The target was the inhibitor of sigma-G, Gin, from Eubacteriales, with this sequence: MTANYDSCIKCGKALVSDEISLNRKLINRNAVTFLCIDCLAEYFKVDKNVIVDRIRFYRENGCSLFK

The starting design was a minibinder of 90 residues: SAIHNLFVQFYLAAAAEDDIDLQDFLEVPGDDALLDLVLRMAERFRAAARRSRKRDPEAIRRATRIIELVRSGSEAARRELVRAIRELRQ

Modelled complex:
Amino acid sequence: MTANYDSCIKCGKALVSDEISLNRKLINRNAVTFLCIDCLAEYFKVDKNVIVDRIRFYRENGCSLFK
Amino acid sequence: SAIHNLFVQFYLAAAAEDDIDLQDFLEVPGDDALLDLVLRMAERFRAAARRSRKRDPEAIRRATRIIELVRSGSEAARRELVRAIRELRQ
Repeated sequence: MTANYDSCIKCGKALVSDEISLNRKLINRNAVTFLCIDCLAEYFKVDKNVIVDRIRFYRENGCSLFK
Repeated sequence: SAIHNLFVQFYLAAAAEDDIDLQDFLEVPGDDALLDLVLRMAERFRAAARRSRKRDPEAIRRATRIIELVRSGSEAARRELVRAIRELRQ
């Protein structure tokens, strides 16, 4: 599997660091390809704001993957 | 589906406090083994959440619903839970 830290594997959108951390927390701790927040929302079949709220909760609870 | 949403909302909360990721669920081939893994994660999460000073009654309620579904739910409800999890494989 070819690593791609730069763009979403599904839609090609540029990635930010929170999206990388989110994939490794939620999908596969060893991931080297990643879905952006929009594609993660589609993957889980939830509104995008659910995913965004999860990032905030992870930071507030001291998850090291999110700074 | 309601069971899909229940599992996803539970998982998004519980993953913060557990080393299990979605790949661990997707690699389990048997239905009973998968349901047992889900039950164990939900029980660990609920126990930890009840001890926590940070109260999240919605997360506790969802974990409790998962536990009840696996332990006491109908065969059809258990099958729907398994299917909801396995559909995340795609």

Every structure and outcome here was predicted by a model, and none was tested in an experiment.

The first candidate carried the binder replacement L12->E, and was expected to bind the target far less tightly than the starting design. L12 sat in the binder's first helix, where it rested against target L26, F44 and R54 and made a backbone hydrogen bond to target Y58. With glutamate there, the binder could no longer be placed on the target with confidence. Burying a carboxylate among nonpolar groups is costly, and the nearby arginine probably could not make up for it. L12 stayed.

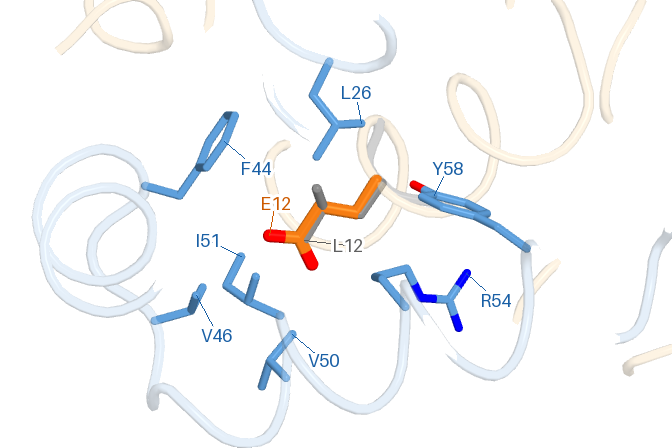
L12->E is laid onto the earlier design's pose near target L26, F44, R54 and Y58, with the old side chain in gray, the new one in orange and the target's residues in blue. Throughout, dashed lines are the polar contacts of just the one model drawn; the text follows the consensus of the predictions, so the two can differ.

With L12->Y at the same position, the predicted interaction with the target suffered badly. Again, no reliable bound arrangement emerged, so there were no new contacts to compare with those of leucine. Tyrosine is uncharged, but it is larger and more rigid, and it ends in a polar hydroxyl. Taken together, these candidates suggested that the space beside target L26 and F44 suited a nonpolar side chain of moderate size. The starting design remained the best so far.

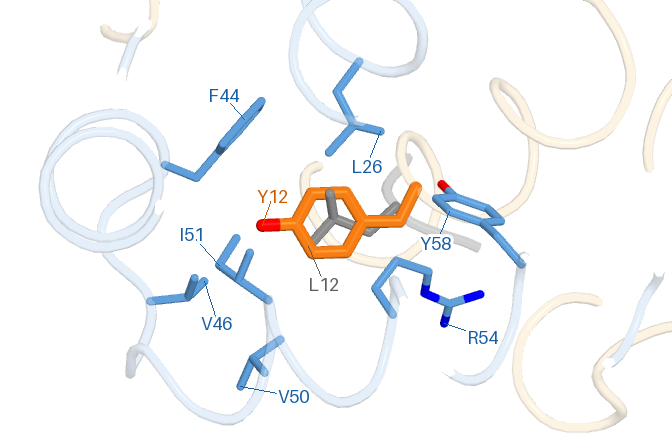
L12->Y is shown among target residues including L26, F44, V50, R54 and Y58.

The computed effect of Q23->T on binding was roughly neutral. In the binder's second helix, Q23 lay against target N28, and its backbone formed a hydrogen bond with the backbone of target I27. Threonine did both as well, and the neighboring binder residue, L22, picked up a backbone hydrogen bond to I27. An interaction between main chains can survive a change of side chain, which may be why so little happened. The replacement was not kept.

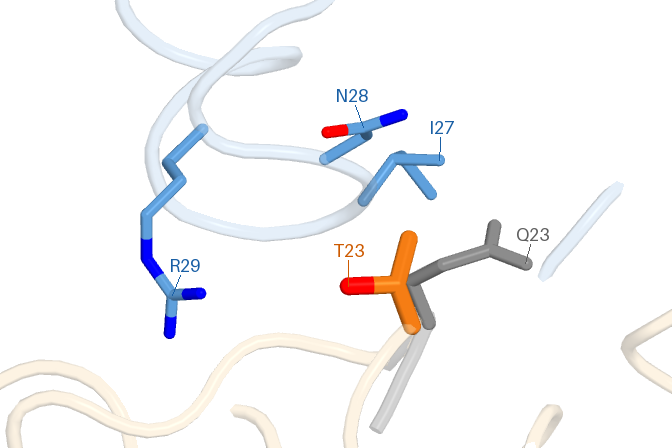
Q23->T appears beside target I27, N28 and R29.

Following I20->D, the modelled complex was far less stable. I20 belonged to the loop between the binder's first and second helices and only grazed target R29, yet the aspartate variant had no dependable docked position at all. So slight a contact did not explain so large a loss. One possibility was that isoleucine helped to shape the loop, positioning the neighbors that did engage the target. I20 was retained.

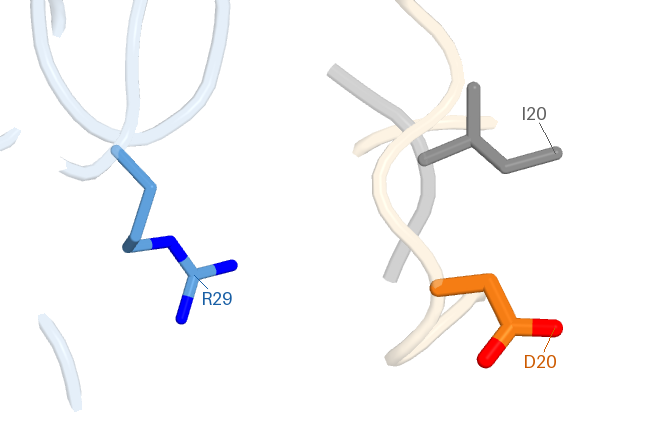
I20->D is shown with target R29.

According to the prediction, I20->K made the binder much worse at holding the target. Lysine, like isoleucine, hardly reached target R29. But the binder shifted on the target, and binder D21 lost its packing against target I27, along with its salt bridge to R29 and its hydrogen bond to that residue's backbone. Since both a negative and a positive side chain had fared badly, repulsion from R29 could not be the whole story. The loss of a nonpolar support for the loop seemed more plausible, and this candidate was dropped too.

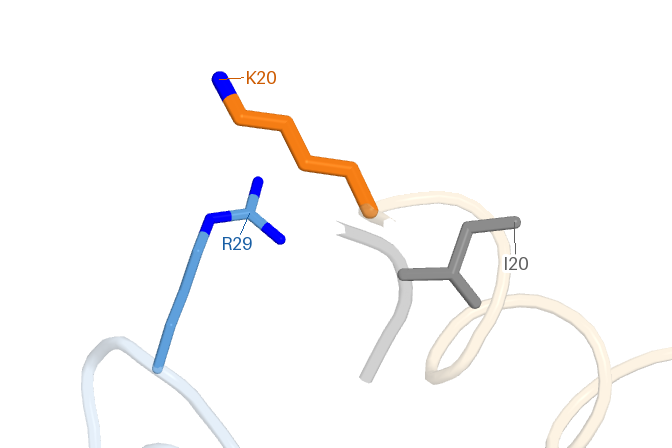
I20->K is seen next to target R29.

The D21->T variant was predicted to bind more tightly than the best design so far. In the same binder loop, D21 had touched target I27 and N28, with a salt bridge to target R29 and a hydrogen bond to its backbone. Threonine gave up the salt bridge, hydrogen-bonded to the backbone of I27 instead, and nestled against N28 and R29. Elsewhere, the backbone of binder L12 gained a hydrogen bond to target R54. Salt bridges can be worth less than they appear, because both charges must shed some water, and a small neutral side chain may simply have fitted this stretch of backbone better. T21 was carried forward.

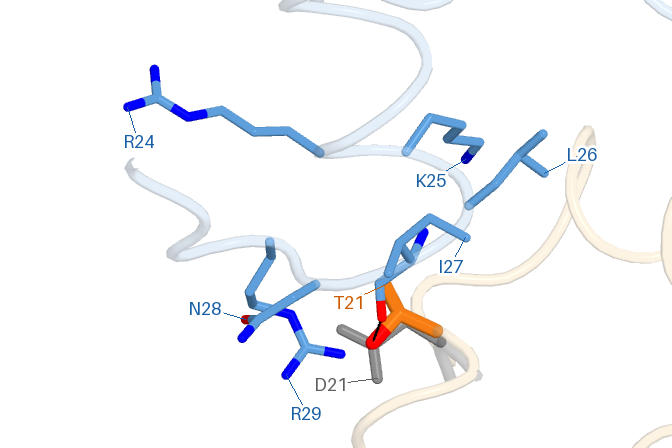
D21->T is drawn alongside the target segment from R24 to R29.

On that new background came T21->Y, and the modelled interaction suffered heavily. Tyrosine leaned on target K25 and R29, without threonine's hydrogen bond to target I27 or its contact with N28. The changes spread along the binder: A16 lost touch with target F57, while D18 and D19 lost their backbone hydrogen bonds to K25 and R29, respectively. The ring was probably too bulky to let the loop sit as before. Threonine stayed.

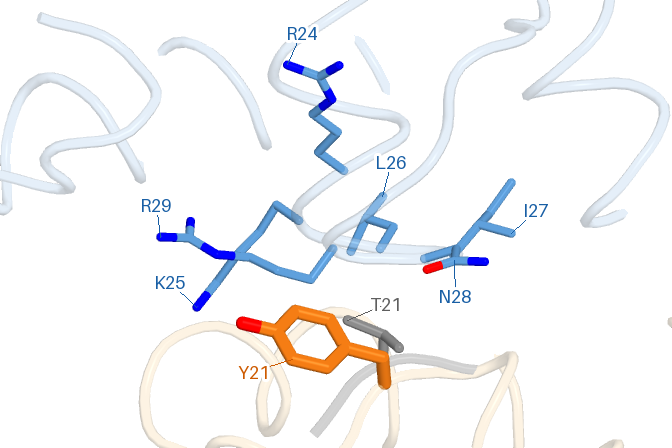
T21->Y is shown with target residues including K25, I27, N28 and R29.

The predicted effect of A13->D on binding was favorable. A13, in the binder's first helix, had only brushed target R54, whereas aspartate formed a salt bridge with it. Binder L12 lost its backbone hydrogen bond to R54, and binder T21 gained a contact with target L26. The contrast with L12->E was instructive: an acid did poorly in the position that faced nonpolar residues, but helped one residue along, presumably because it could meet the arginine there without sacrificing a nonpolar anchor. A13->D/D21->T became the best design so far.

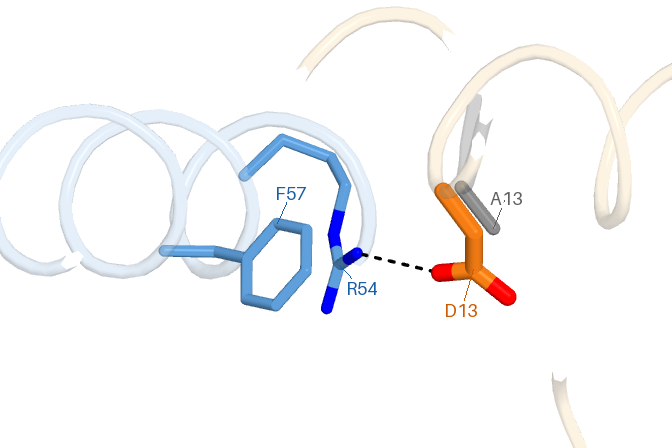
A13->D appears near target R54 and F57.

Following T21->Y, this time with binder D13 in place, the computed complex was far less stable. Tyrosine again touched target K25 and R29, where threonine had lain along the whole target stretch from L26 to R29 and hydrogen-bonded to I27. Binder L12 regained its backbone hydrogen bond to target R54, but binder L22 lost its main-chain link to L26. The side effects differed from the earlier case, yet both pointed to a ring that disturbed the backbone contacts around it. The candidate was set aside.

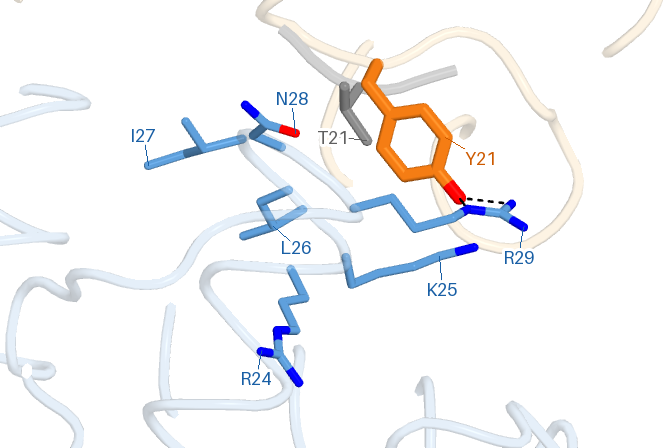
T21->Y is pictured against target R24 through R29.

According to the prediction, D13->Y left the binder about as good at holding the target as before. The salt bridge to target R54 gave way to packing between the tyrosine and that arginine, and binder D19 gained a salt bridge to target K25. Arginine can partner an aromatic ring as well as an acid, so this may have been an exchange of comparable interactions. With no clear gain, D13 remained.

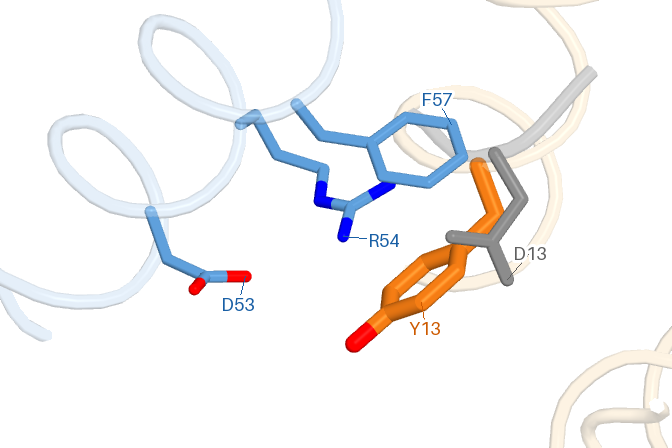
D13->Y is shown beside target D53, R54 and F57.

The L22->I variant was expected to bind the target more tightly than the best design so far. At the start of the binder's second helix, leucine had contacted target I27, Y43 and F44, with a main-chain hydrogen bond to target L26. Isoleucine preserved all of this except the contact with Y43, and binder D19 formed a salt bridge with target K25. That bridge had also appeared with D13->Y, without a net benefit, so it was an uncertain explanation. Isoleucine branches closer to the backbone and perhaps seated this end of the helix better. The design went forward as A13->D/D21->T/L22->I.

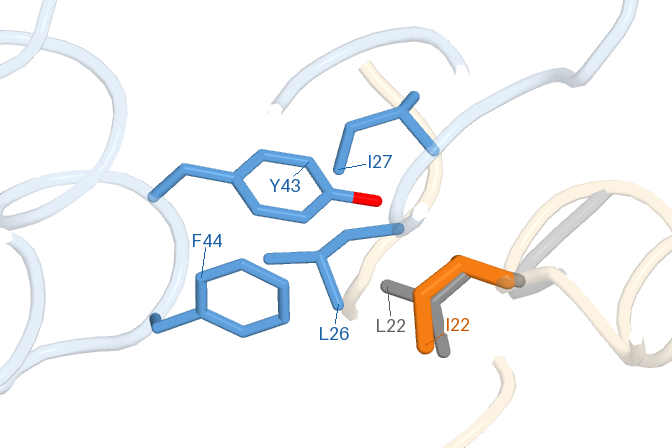
L22->I is drawn with target L26, I27, Y43 and F44.

The predicted interaction between the target and the I66->M variant was essentially unaffected. This position lay in the binder's fourth helix, and neither isoleucine nor methionine made a lasting contact with the target. Exchanging one nonpolar side chain for another away from the interface apparently mattered little, and I66 was left in place.

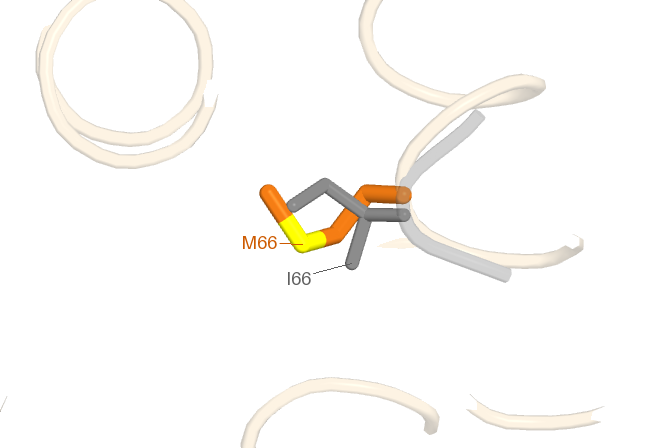
I66->M is shown with no target residue close enough to be drawn.

The modelled effect of T64->D on binding was about neutral. Also in the binder's fourth helix, this position did not consistently meet the target before or after the replacement. The new negative charge had no steady partner there, unlike the aspartate at binder position 13, which suggested that an acid had to be well placed to help. T64 stayed.

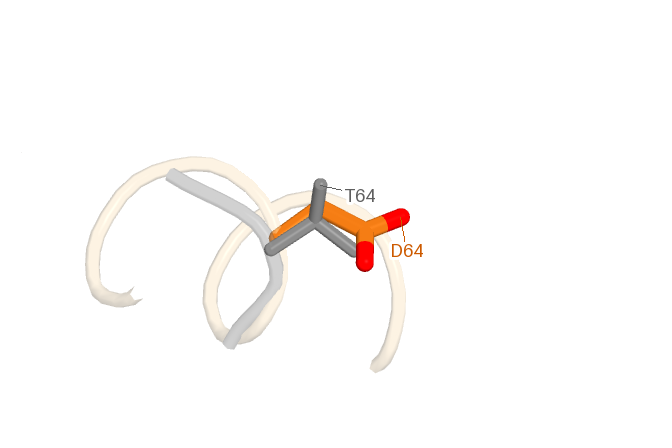
T64->D appears without any target residue in drawing range.

Following T21->E, the complex was predicted to be much less stable. In the binder loop, glutamate made a salt bridge to target R29 and a hydrogen bond to its backbone, and still touched N28, but it gave up threonine's hold on target L26 and I27. Binder A15 and A16 lost their packing against target Y58 and N61, respectively, and the bridge from binder D19 to target K25 disappeared. New contacts from binder V8 to target V46 and from binder Q9 to target R54 did not compensate. The longer, charged side chain seemed to reach R29 at the expense of the wider fit, and it was rejected.

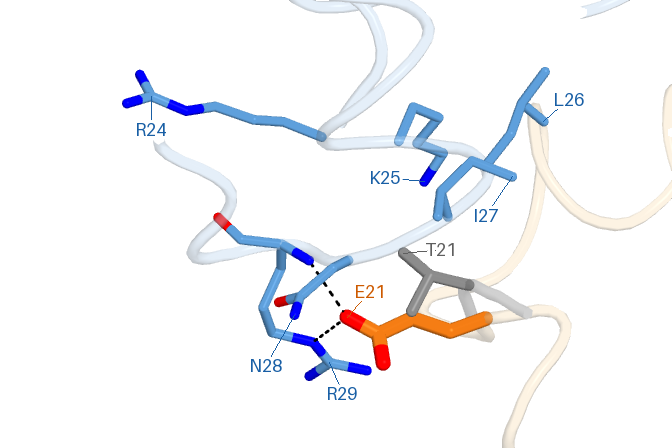
T21->E is shown along target residues including L26, I27, N28 and R29.

In the prediction, H4->R made the binder neither clearly better nor clearly worse at holding the target. Early in the binder's first helix, H4 had hydrogen-bonded to the backbone of target F44 and rested against target K45. Arginine kept both interactions and added a hydrogen bond to the backbone of target Y43, but it also brought a positive charge close to K45. The attraction and repulsion may have cancelled. H4 was kept.

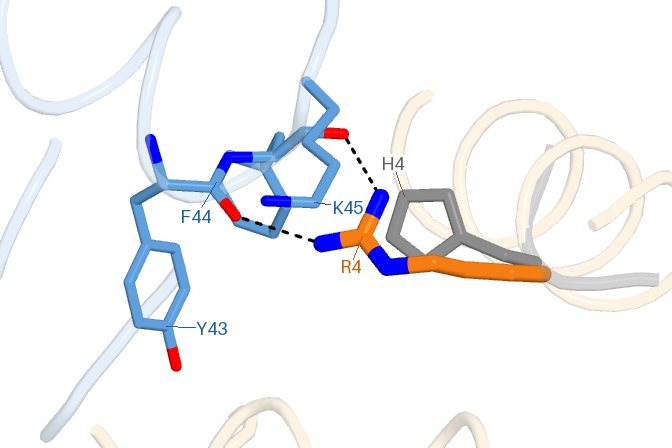
H4->R is seen near target Y43, F44 and K45.

The Q90->V variant was expected to bind about as well as the best design so far. At the binder's C-terminal end, glutamine lay against target Y43, and so did valine. That contact apparently did not depend on glutamine's amide group, and a nonpolar side chain offered no evident advantage. The replacement was not adopted.

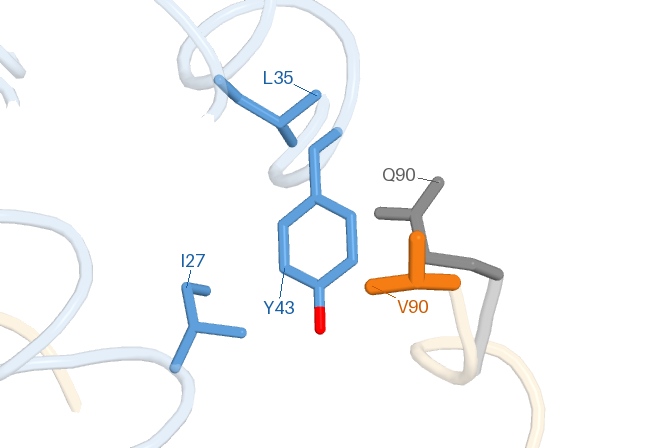
Q90->V is drawn with target I27, L35 and Y43.

With T21->D, which restored the starting residue in the binder loop, the computed interaction suffered. Aspartate recovered its salt bridge to target R29 and its hydrogen bond to that backbone, but lost threonine's contact with target L26 and hydrogen bond to I27. As with glutamate, binder A15, A16 and D19 lost interactions with target Y58, N61 and K25, respectively. Binder Q9 gained a hydrogen bond to target R54 and binder Y11 reached target F44, while binder R62 came close to the like charge of R54. The reversal supported a preference for a small neutral residue here, and T21 stayed.

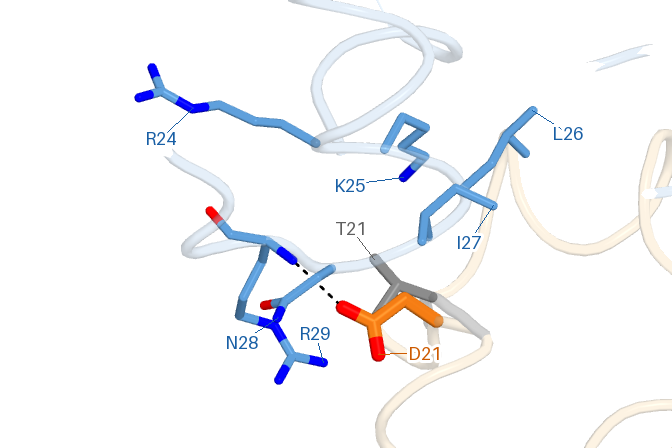
T21->D appears beside the target stretch from R24 to R29.

The predicted effect of R55->S on binding was close to neutral. R55 sat in a binder loop and had no persistent contact with the target, and neither did serine. Removing the long, positive side chain therefore seemed to take nothing from the interface and add nothing to it. R55 was retained.

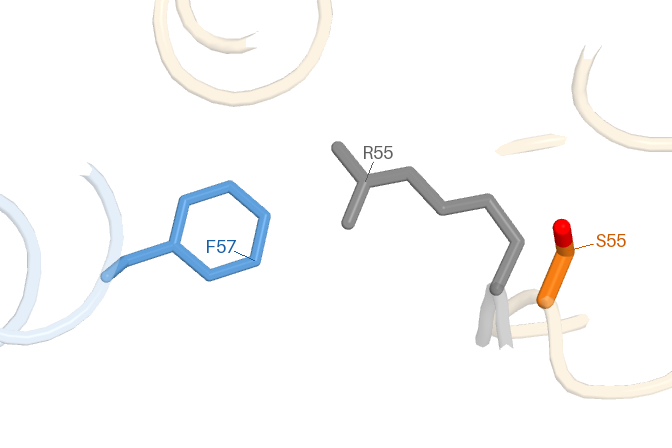
R55->S is shown with target F57.

The best design overall was A13->D/D21->T/L22->I. It was predicted to bind far better than the start, with a confidently modelled interface, and this was its sequence: SAIHNLFVQFYLDAAAEDDITIQDFLEVPGDDALLDLVLRMAERFRAAARRSRKRDPEAIRRATRIIELVRSGSEAARRELVRAIRELRQ

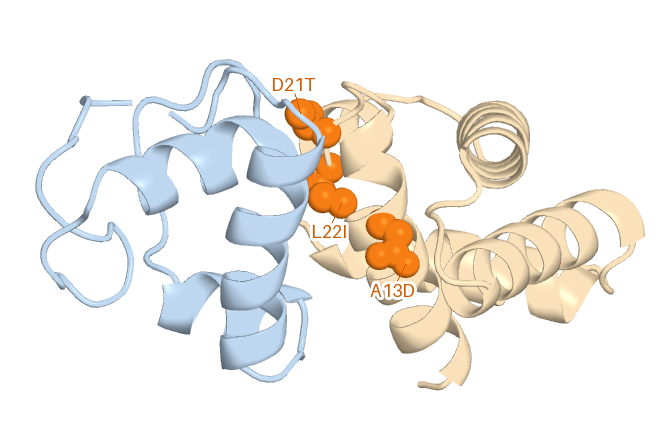
The whole final complex is shown with the target in pale blue, the binder in pale orange and the side chains that differ from the start as orange spheres.

So what did this target want from a binder? The predictions favored an interface carried by the binder's first helix, the loop after it and the start of the second helix. Binder V8, Y11 and L12 covered the nonpolar surface around target L26 and F44, with leucine much preferred to glutamate or tyrosine at position 12. Binder A15 and A16 lay against target Y58, and A16 also met F57 and N61, although neither alanine was varied. At binder position 13, aspartate or tyrosine engaged target R54 about equally well, and at position 22, isoleucine was favored over leucine against target I27 and F44.

Along the target stretch from K25 to R29, the predictions favored a close fit rich in backbone hydrogen bonds, flanked by salt bridges from binder D19 and D24. That meant keeping nonpolar isoleucine at binder position 20 and placing small, neutral threonine at position 21. The replacements tried at binder positions 4, 23, 55, 64, 66 and 90 made little difference. The things to avoid were an acid or a bulky ring at positions 12 and 21, and a charge of either sign at position 20, even where a target arginine lay nearby.